Engineer: The target is the Peptidase M15A C-terminal domain-containing protein from bacteria, possibly just one domain of it. Its sequence is MLKSPKNHIRISRNFILSEFECPCCKRVMIDFRLVDMLEILRKKIGDKPIIVNSGYRCVEYNQKVGGVPESYHLYGMAADVRVPGVAPAELLAYAEEVGFLGLGLYDTFCHLDIRYNYTRWEG

The starting design is a 67-residue minibinder: MKELEKEIEELKKKYKTSKELVEELIKLLRRYIKGGLKGIEVDDEYVTLSYRDKDFDLKVKIKKNDQ

Where does it sit?

Analyst: It covers the target's loop around K6 to I11, a strand from V28 to D31, and the helical residues L17, F32 and D36. The binder's first strand pairs with that target strand, while its second helix lies against the loop and F32. Every structure and binding effect here comes from computation rather than measurement.

Engineer: I'll compare each mutant with the incumbent, the best design so far. Is K38V predicted to strengthen the binder's hold?

Analyst: No, predicted binding gets weaker. Binder position 38, in the first strand, keeps its backbone hydrogen bond to target F32, and valine adds side-chain contact there. Elsewhere, binder E41 loses its salt bridge to target R27, and binder V42 comes off target K6. Those losses may outweigh the gain, though their cause is unclear.

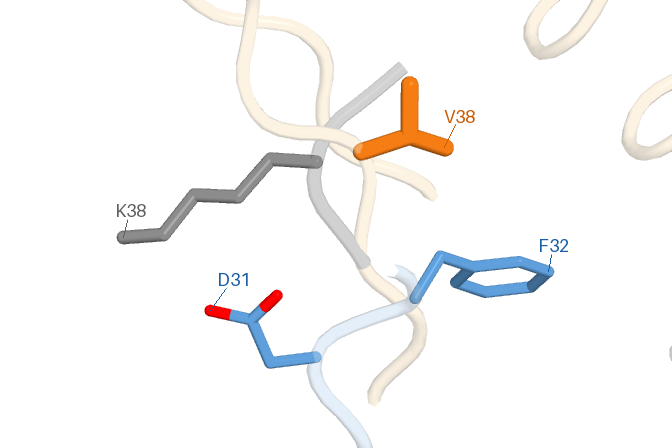
K38V beside target D31 and F32, with the old side chain gray, the new one orange and target residues blue. Throughout, dashed lines are the polar contacts of just the one model drawn; the text follows the consensus of the predictions, so the two can differ.

Engineer: Does M1N+E41M gain or lose predicted affinity?

Analyst: It gains affinity in the model and becomes the incumbent. Binder position 1 makes no lasting target contact either way. On the first strand, methionine 41 gives up glutamate's salt bridge to target R27 but still rests on target M29. A nonpolar side chain may suit that neighbor, but neither mutation can be credited alone.

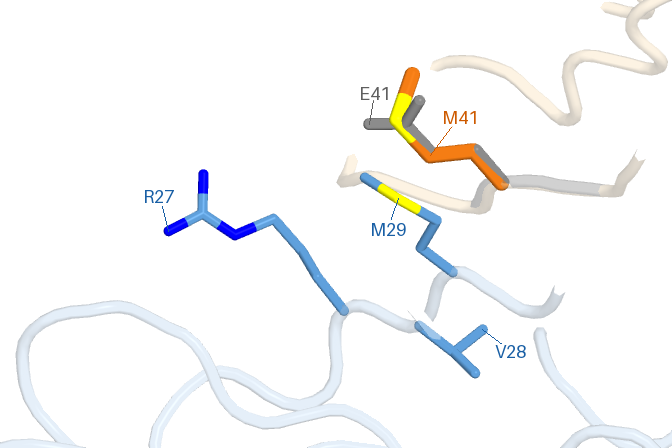
E41M with target R27, V28 and M29.

Engineer: Does K64L reduce the expected affinity?

Analyst: No, expected affinity rises, so it carries forward too. The binder's loop lysine had no stable contact, whereas leucine lies against target K6, plausibly along its hydrocarbon stem. Binder R30 gains a hydrogen bond to the target's I11 backbone. Binder R52 leaves both a salt bridge with target D31 and a like-charged neighbor, target R33.

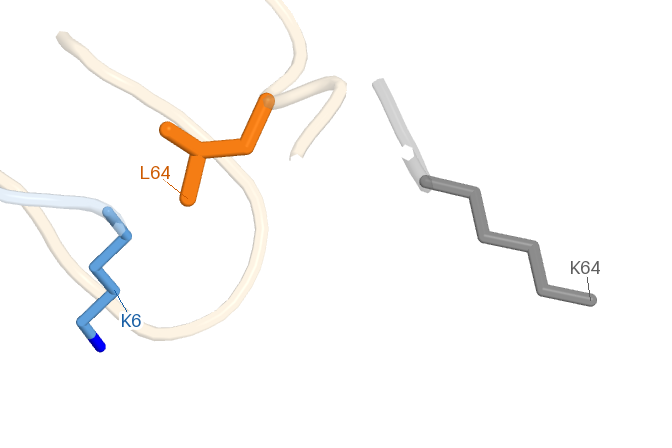
K64L near target K6, with the old binder laid onto the new pose.

Engineer: Rank V22M against the incumbent. Which should bind more strongly?

Analyst: The incumbent, by a wide predicted margin. Valine and methionine both reach from the binder's second helix to target I9, so the contacts don't explain the drop. The longer side chain may simply fit poorly.

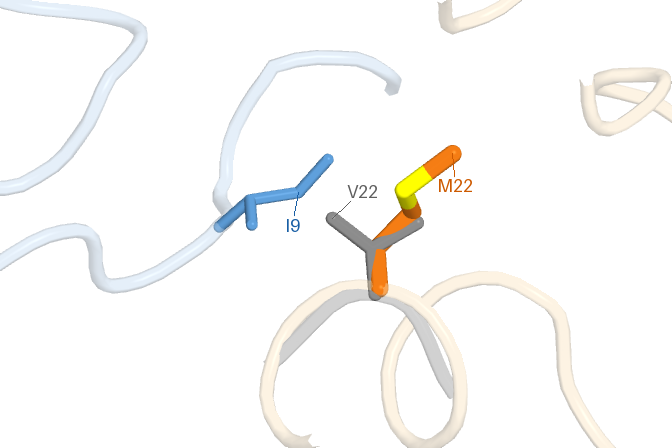
V22M next to target I9.

Engineer: Does V42L tighten the modelled binding?

Analyst: No, modelled binding gets much weaker. This binder strand position keeps its contacts with target K6 and V28, including the backbone bond, and leucine also reaches target L17. But binder K19 loses its hydrogen bond to the target's H8 backbone. I infer that the extra bulk disturbs a close fit.

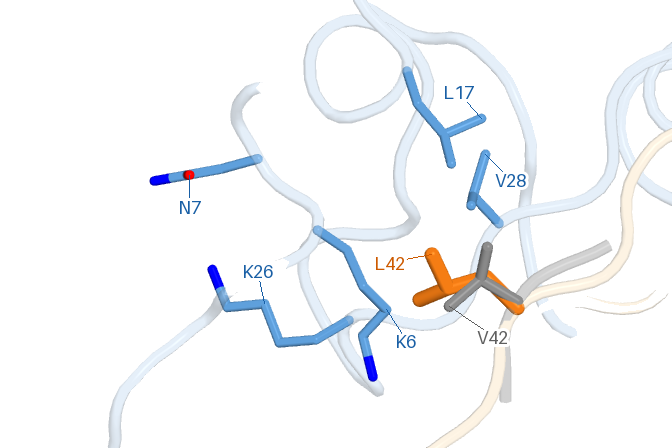
V42L among target K6, N7, L17, K26 and V28.

Engineer: Is R30E expected to gain or lose affinity?

Analyst: Neither; predicted affinity is about the same, and the incumbent stays. From the binder's second helix, arginine bonds to the target's I11 backbone, lies on F32 and forms a salt bridge with D36. Glutamate only grazes I11 and F32. Those arginine contacts look valuable, yet they appear dispensable.

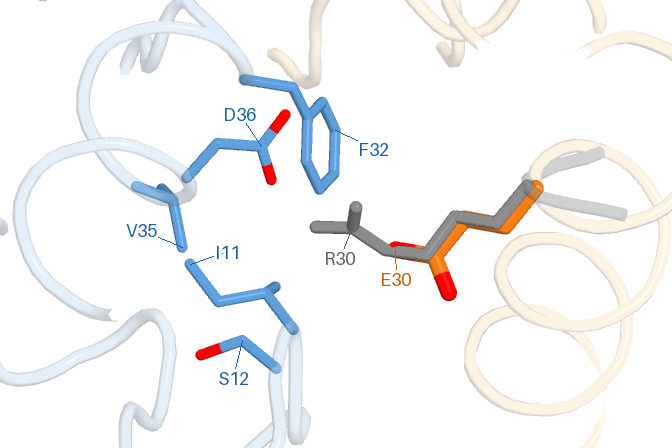
R30E with target I11, S12, F32, V35 and D36.

Engineer: Does V47F lower the predicted affinity?

Analyst: Yes, it is predicted to fall. Valine in the binder's second strand only brushes target I9, and phenylalanine sits against it. Meanwhile binder K19 shifts from target H8 toward P5, K6 and I9. The ring may win its contact at the cost of the fit along that loop.

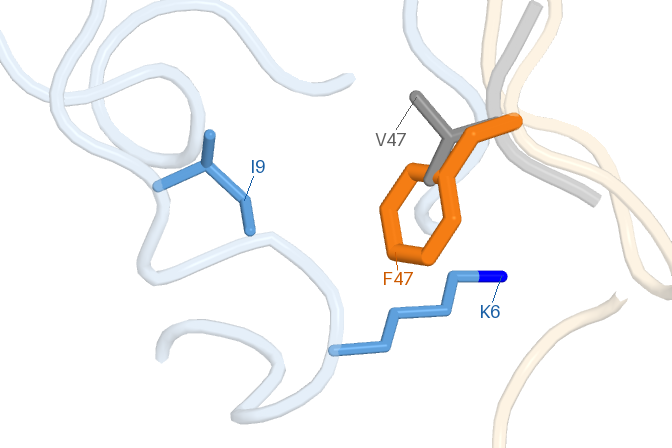
V47F near target K6 and I9.

Engineer: Which ranks higher, V42A or the incumbent?

Analyst: The incumbent is computed to bind more strongly. Alanine keeps the backbone bond to target V28 but loses the side-chain packing against V28 and K6. Binder D43 and D44 also lose their hydrogen bond and salt bridge to target K6. With leucine losing too, this spot seems sized for valine.

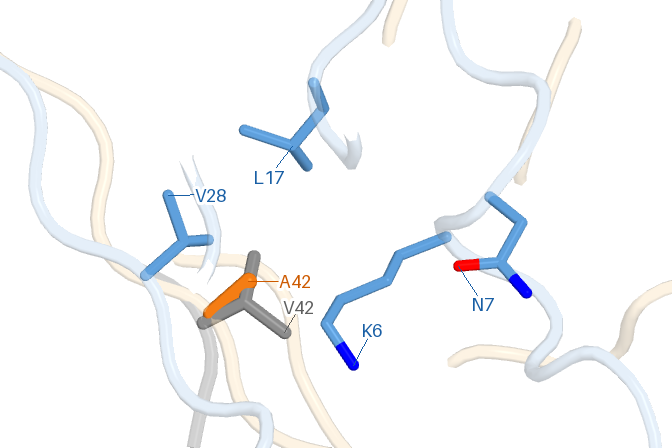
V42A among target K6, N7, L17 and V28.

Engineer: Does L37E+L49F improve the predicted hold?

Analyst: No, it is predicted to be far weaker. The binder's loop leucine 37 rests on target F32, while glutamate only skims target R33 and Y116. In the binder's second strand, position 49 loses its faint contact with F32, and binder L64 also leaves target K6. Removing nonpolar cover from F32 is a plausible cost, but the two mutations can't be separated.

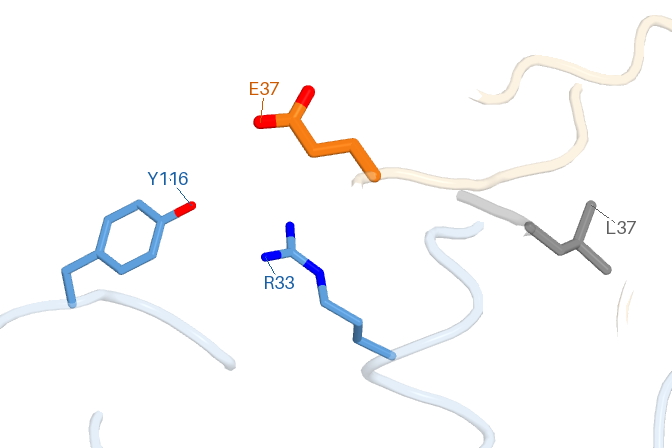
L37E near target R33 and Y116, with the old binder laid onto the new pose.

Engineer: Does M41V+L64D gain affinity in the model, or lose it?

Analyst: It loses modelled affinity. Binder valine 41 still touches target M29, but aspartate 64 has no lasting contact with target K6, despite the opposite charge. Binder R30 loses its bond to target I11, and binder R52 returns to target D31 and R33. That undoes much of what came with K64L, although M41V may contribute.

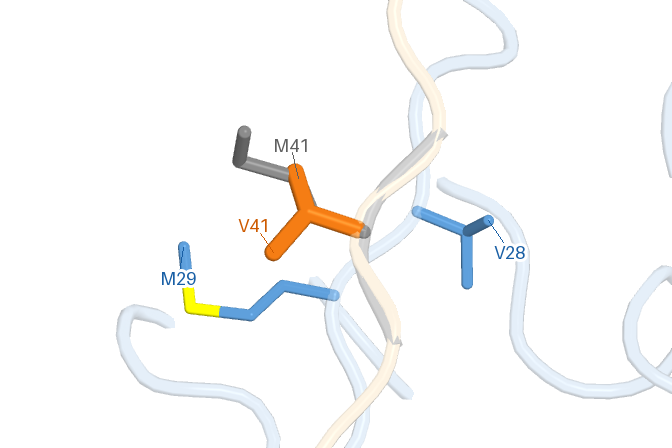
M41V beside target V28 and M29.

Engineer: Does I26R+I40V cut the expected affinity?

Analyst: Yes, expected affinity drops sharply. Arginine 26, on the binder's helix, stays against target I11 and F32 and bonds to the I11 backbone, while binder R30 loses its hold on both. Valine 40 preserves the strand's contacts with target L17, I30 and F32. A charge in this nonpolar patch could be costly, as could the smaller side chain at 40.

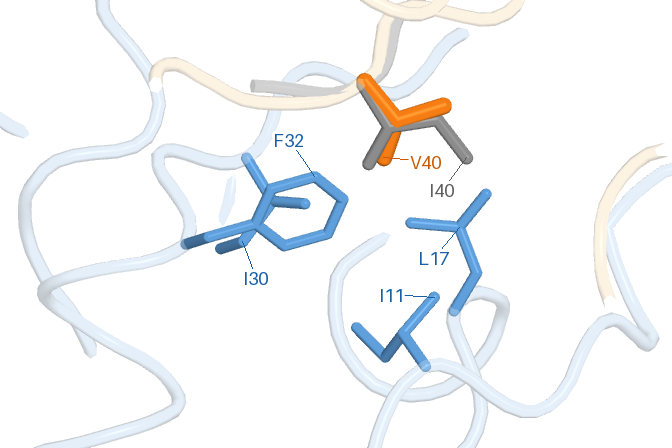
I40V among target I11, L17, I30 and F32.

Engineer: How does K38L rank against the incumbent?

Analyst: They look equivalent in the predictions, so the incumbent stays. Leucine keeps the backbone bond to target F32 and leans on that residue, while binder L37 moves from F32 to target R33. One contact may merely replace another.

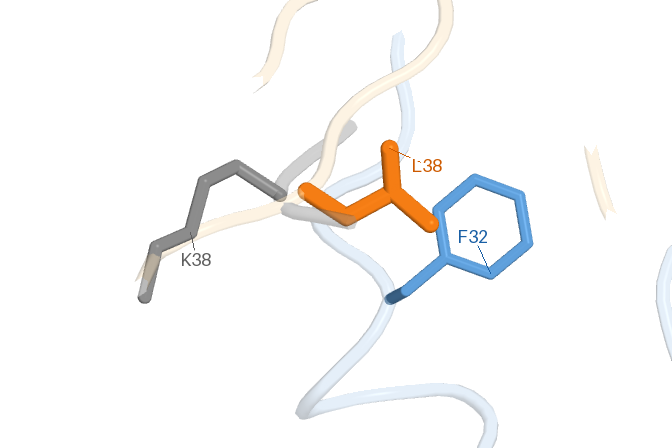
K38L next to target F32.

Engineer: Is G39A predicted to strengthen binding?

Analyst: No, predicted binding is much weaker. Glycine in the binder's first strand lightly touches target I30, D31 and F32. Alanine contacts F32 and makes a backbone bond to I30, but binder M41 leaves target M29, D43 leaves target R27, and K19 loses its bond to target H8. Even a methyl group may force the paired strands to shift.

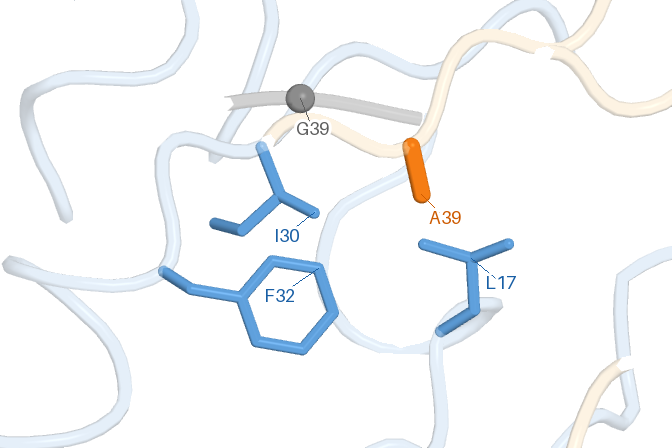
G39A with target L17, I30 and F32, the old binder laid onto the new pose.

Engineer: What about K38W, a predicted gain or a loss?

Analyst: Neither; predicted affinity is conserved, and it isn't kept. Tryptophan retains the backbone bond and lies against target F32, but binder R30 and L37 come off that residue. As with valine and leucine, extra contact from position 38 brings no benefit.

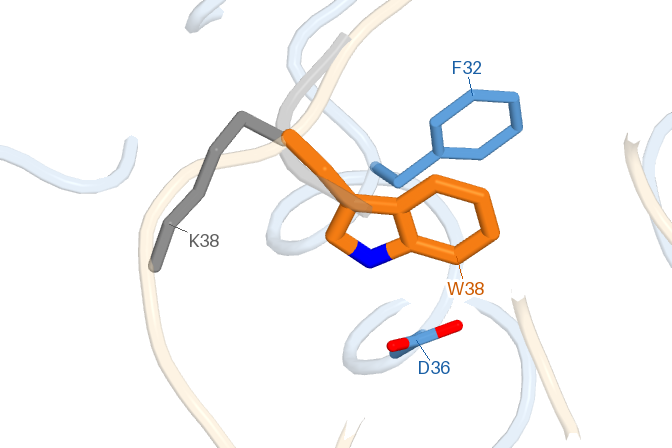
K38W near target F32 and D36.

Engineer: Does K34P reduce the computed affinity?

Analyst: No, computed affinity increases, and this is the new incumbent. Neither lysine nor proline at this binder loop position holds any contact with the target, so the contacts offer no explanation. Proline may stiffen the loop leading into the first strand, but that is conjecture.

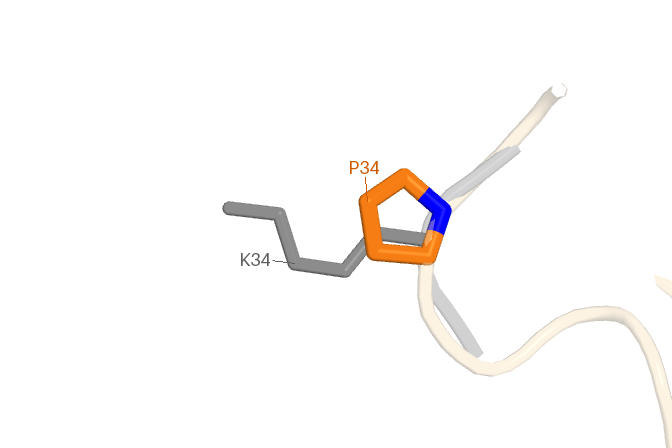
K34P, with no target residue close enough to be drawn.

Engineer: Between I40T and the incumbent, which should bind better?

Analyst: The incumbent is predicted to be far stronger. Binder isoleucine 40 nestles against target L17 and F32 and pairs with the I30 backbone. Threonine loses all that and only brushes target V28 and M29, while binder K38 loses its backbone bond to F32. A smaller, polar side chain probably can't anchor the strand in this nonpolar patch.

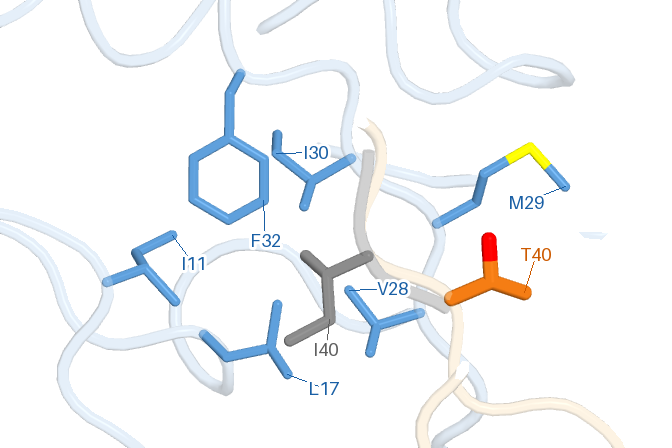
I40T with target I11, L17, V28, M29, I30 and F32.

Engineer: Does V47I+L49E strengthen the modelled hold?

Analyst: No, it is far weaker in the model. On the binder's second strand, isoleucine 47 grazes target I9 much as valine does, while glutamate 49 loses leucine's light touch on target F32. Binder I40 leaves target L17, and binder K19 and R30 lose their bonds to the target's loop backbone. A charge at 49 might unsettle the binder's own packing, though neither mutation is tested alone.

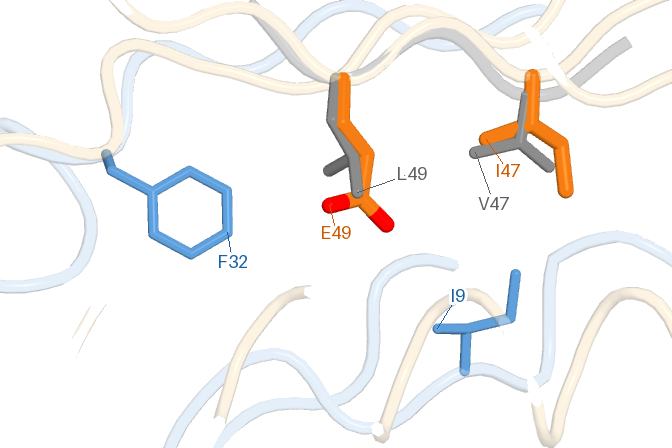
V47I+L49E near target I9 and F32.

Engineer: Does E23Y gain or lose expected affinity?

Analyst: It is expected to lose affinity. Glutamate on the binder's second helix lies along target R10 and hydrogen-bonds to its backbone. Tyrosine keeps the packing but not the bond, and binder K19 loses its bond to target H8. The carboxylate seems better suited to this stretch of backbone.

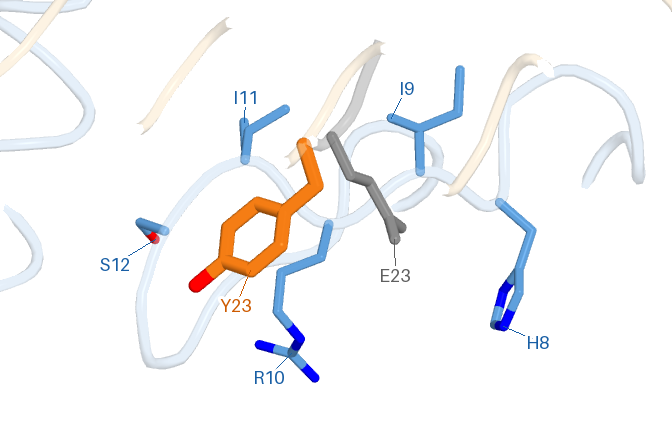
E23Y beside the target loop from H8 to S12.

Engineer: Which design comes out best overall?

Analyst: The one carrying M1N+E41M+K64L+K34P. It is predicted to bind far better than the start, with a confidently modelled interface. Its sequence is NKELEKEIEELKKKYKTSKELVEELIKLLRRYIPGGLKGIMVDDEYVTLSYRDKDFDLKVKIKLNDQ

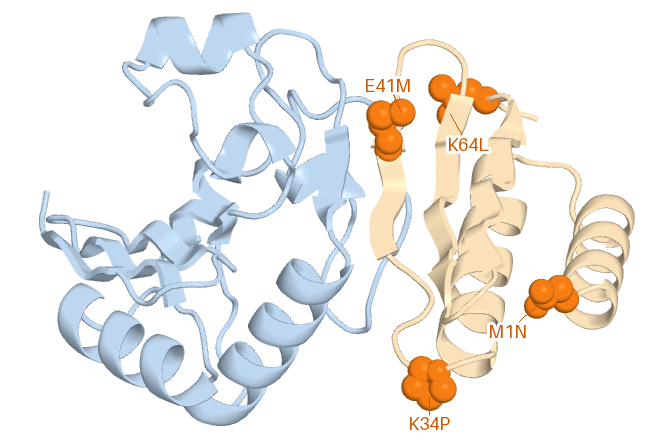
The whole final complex, with the target pale blue, the binder pale orange and side chains that differ from the start as orange spheres.

Engineer: So what does this target want from a binder?

Analyst: The predictions favor a binder strand paired with the target's backbone at V28, I30 and F32, with closely fitted side chains: glycine at binder position 39, isoleucine at 40 and valine at 42. On the binder's helix, they favor valine 22 against target I9 and glutamate 23 at the R10 backbone. Leucine at binder position 64 suits target K6, and proline suits the binder's loop at 34.

With less certainty, since these positions change only in pairs, they favor methionine 41 on target M29 and nonpolar binder residues 26, 37 and 49 around target F32. Binder position 30 tolerates charge reversal, and 38 accepts leucine or tryptophan, though valine fares worse. The predictions argue against added bulk at binder positions 22, 39, 42 and 47, against shrinking 42, and against a polar residue at 40, even where a mutation offers a new contact.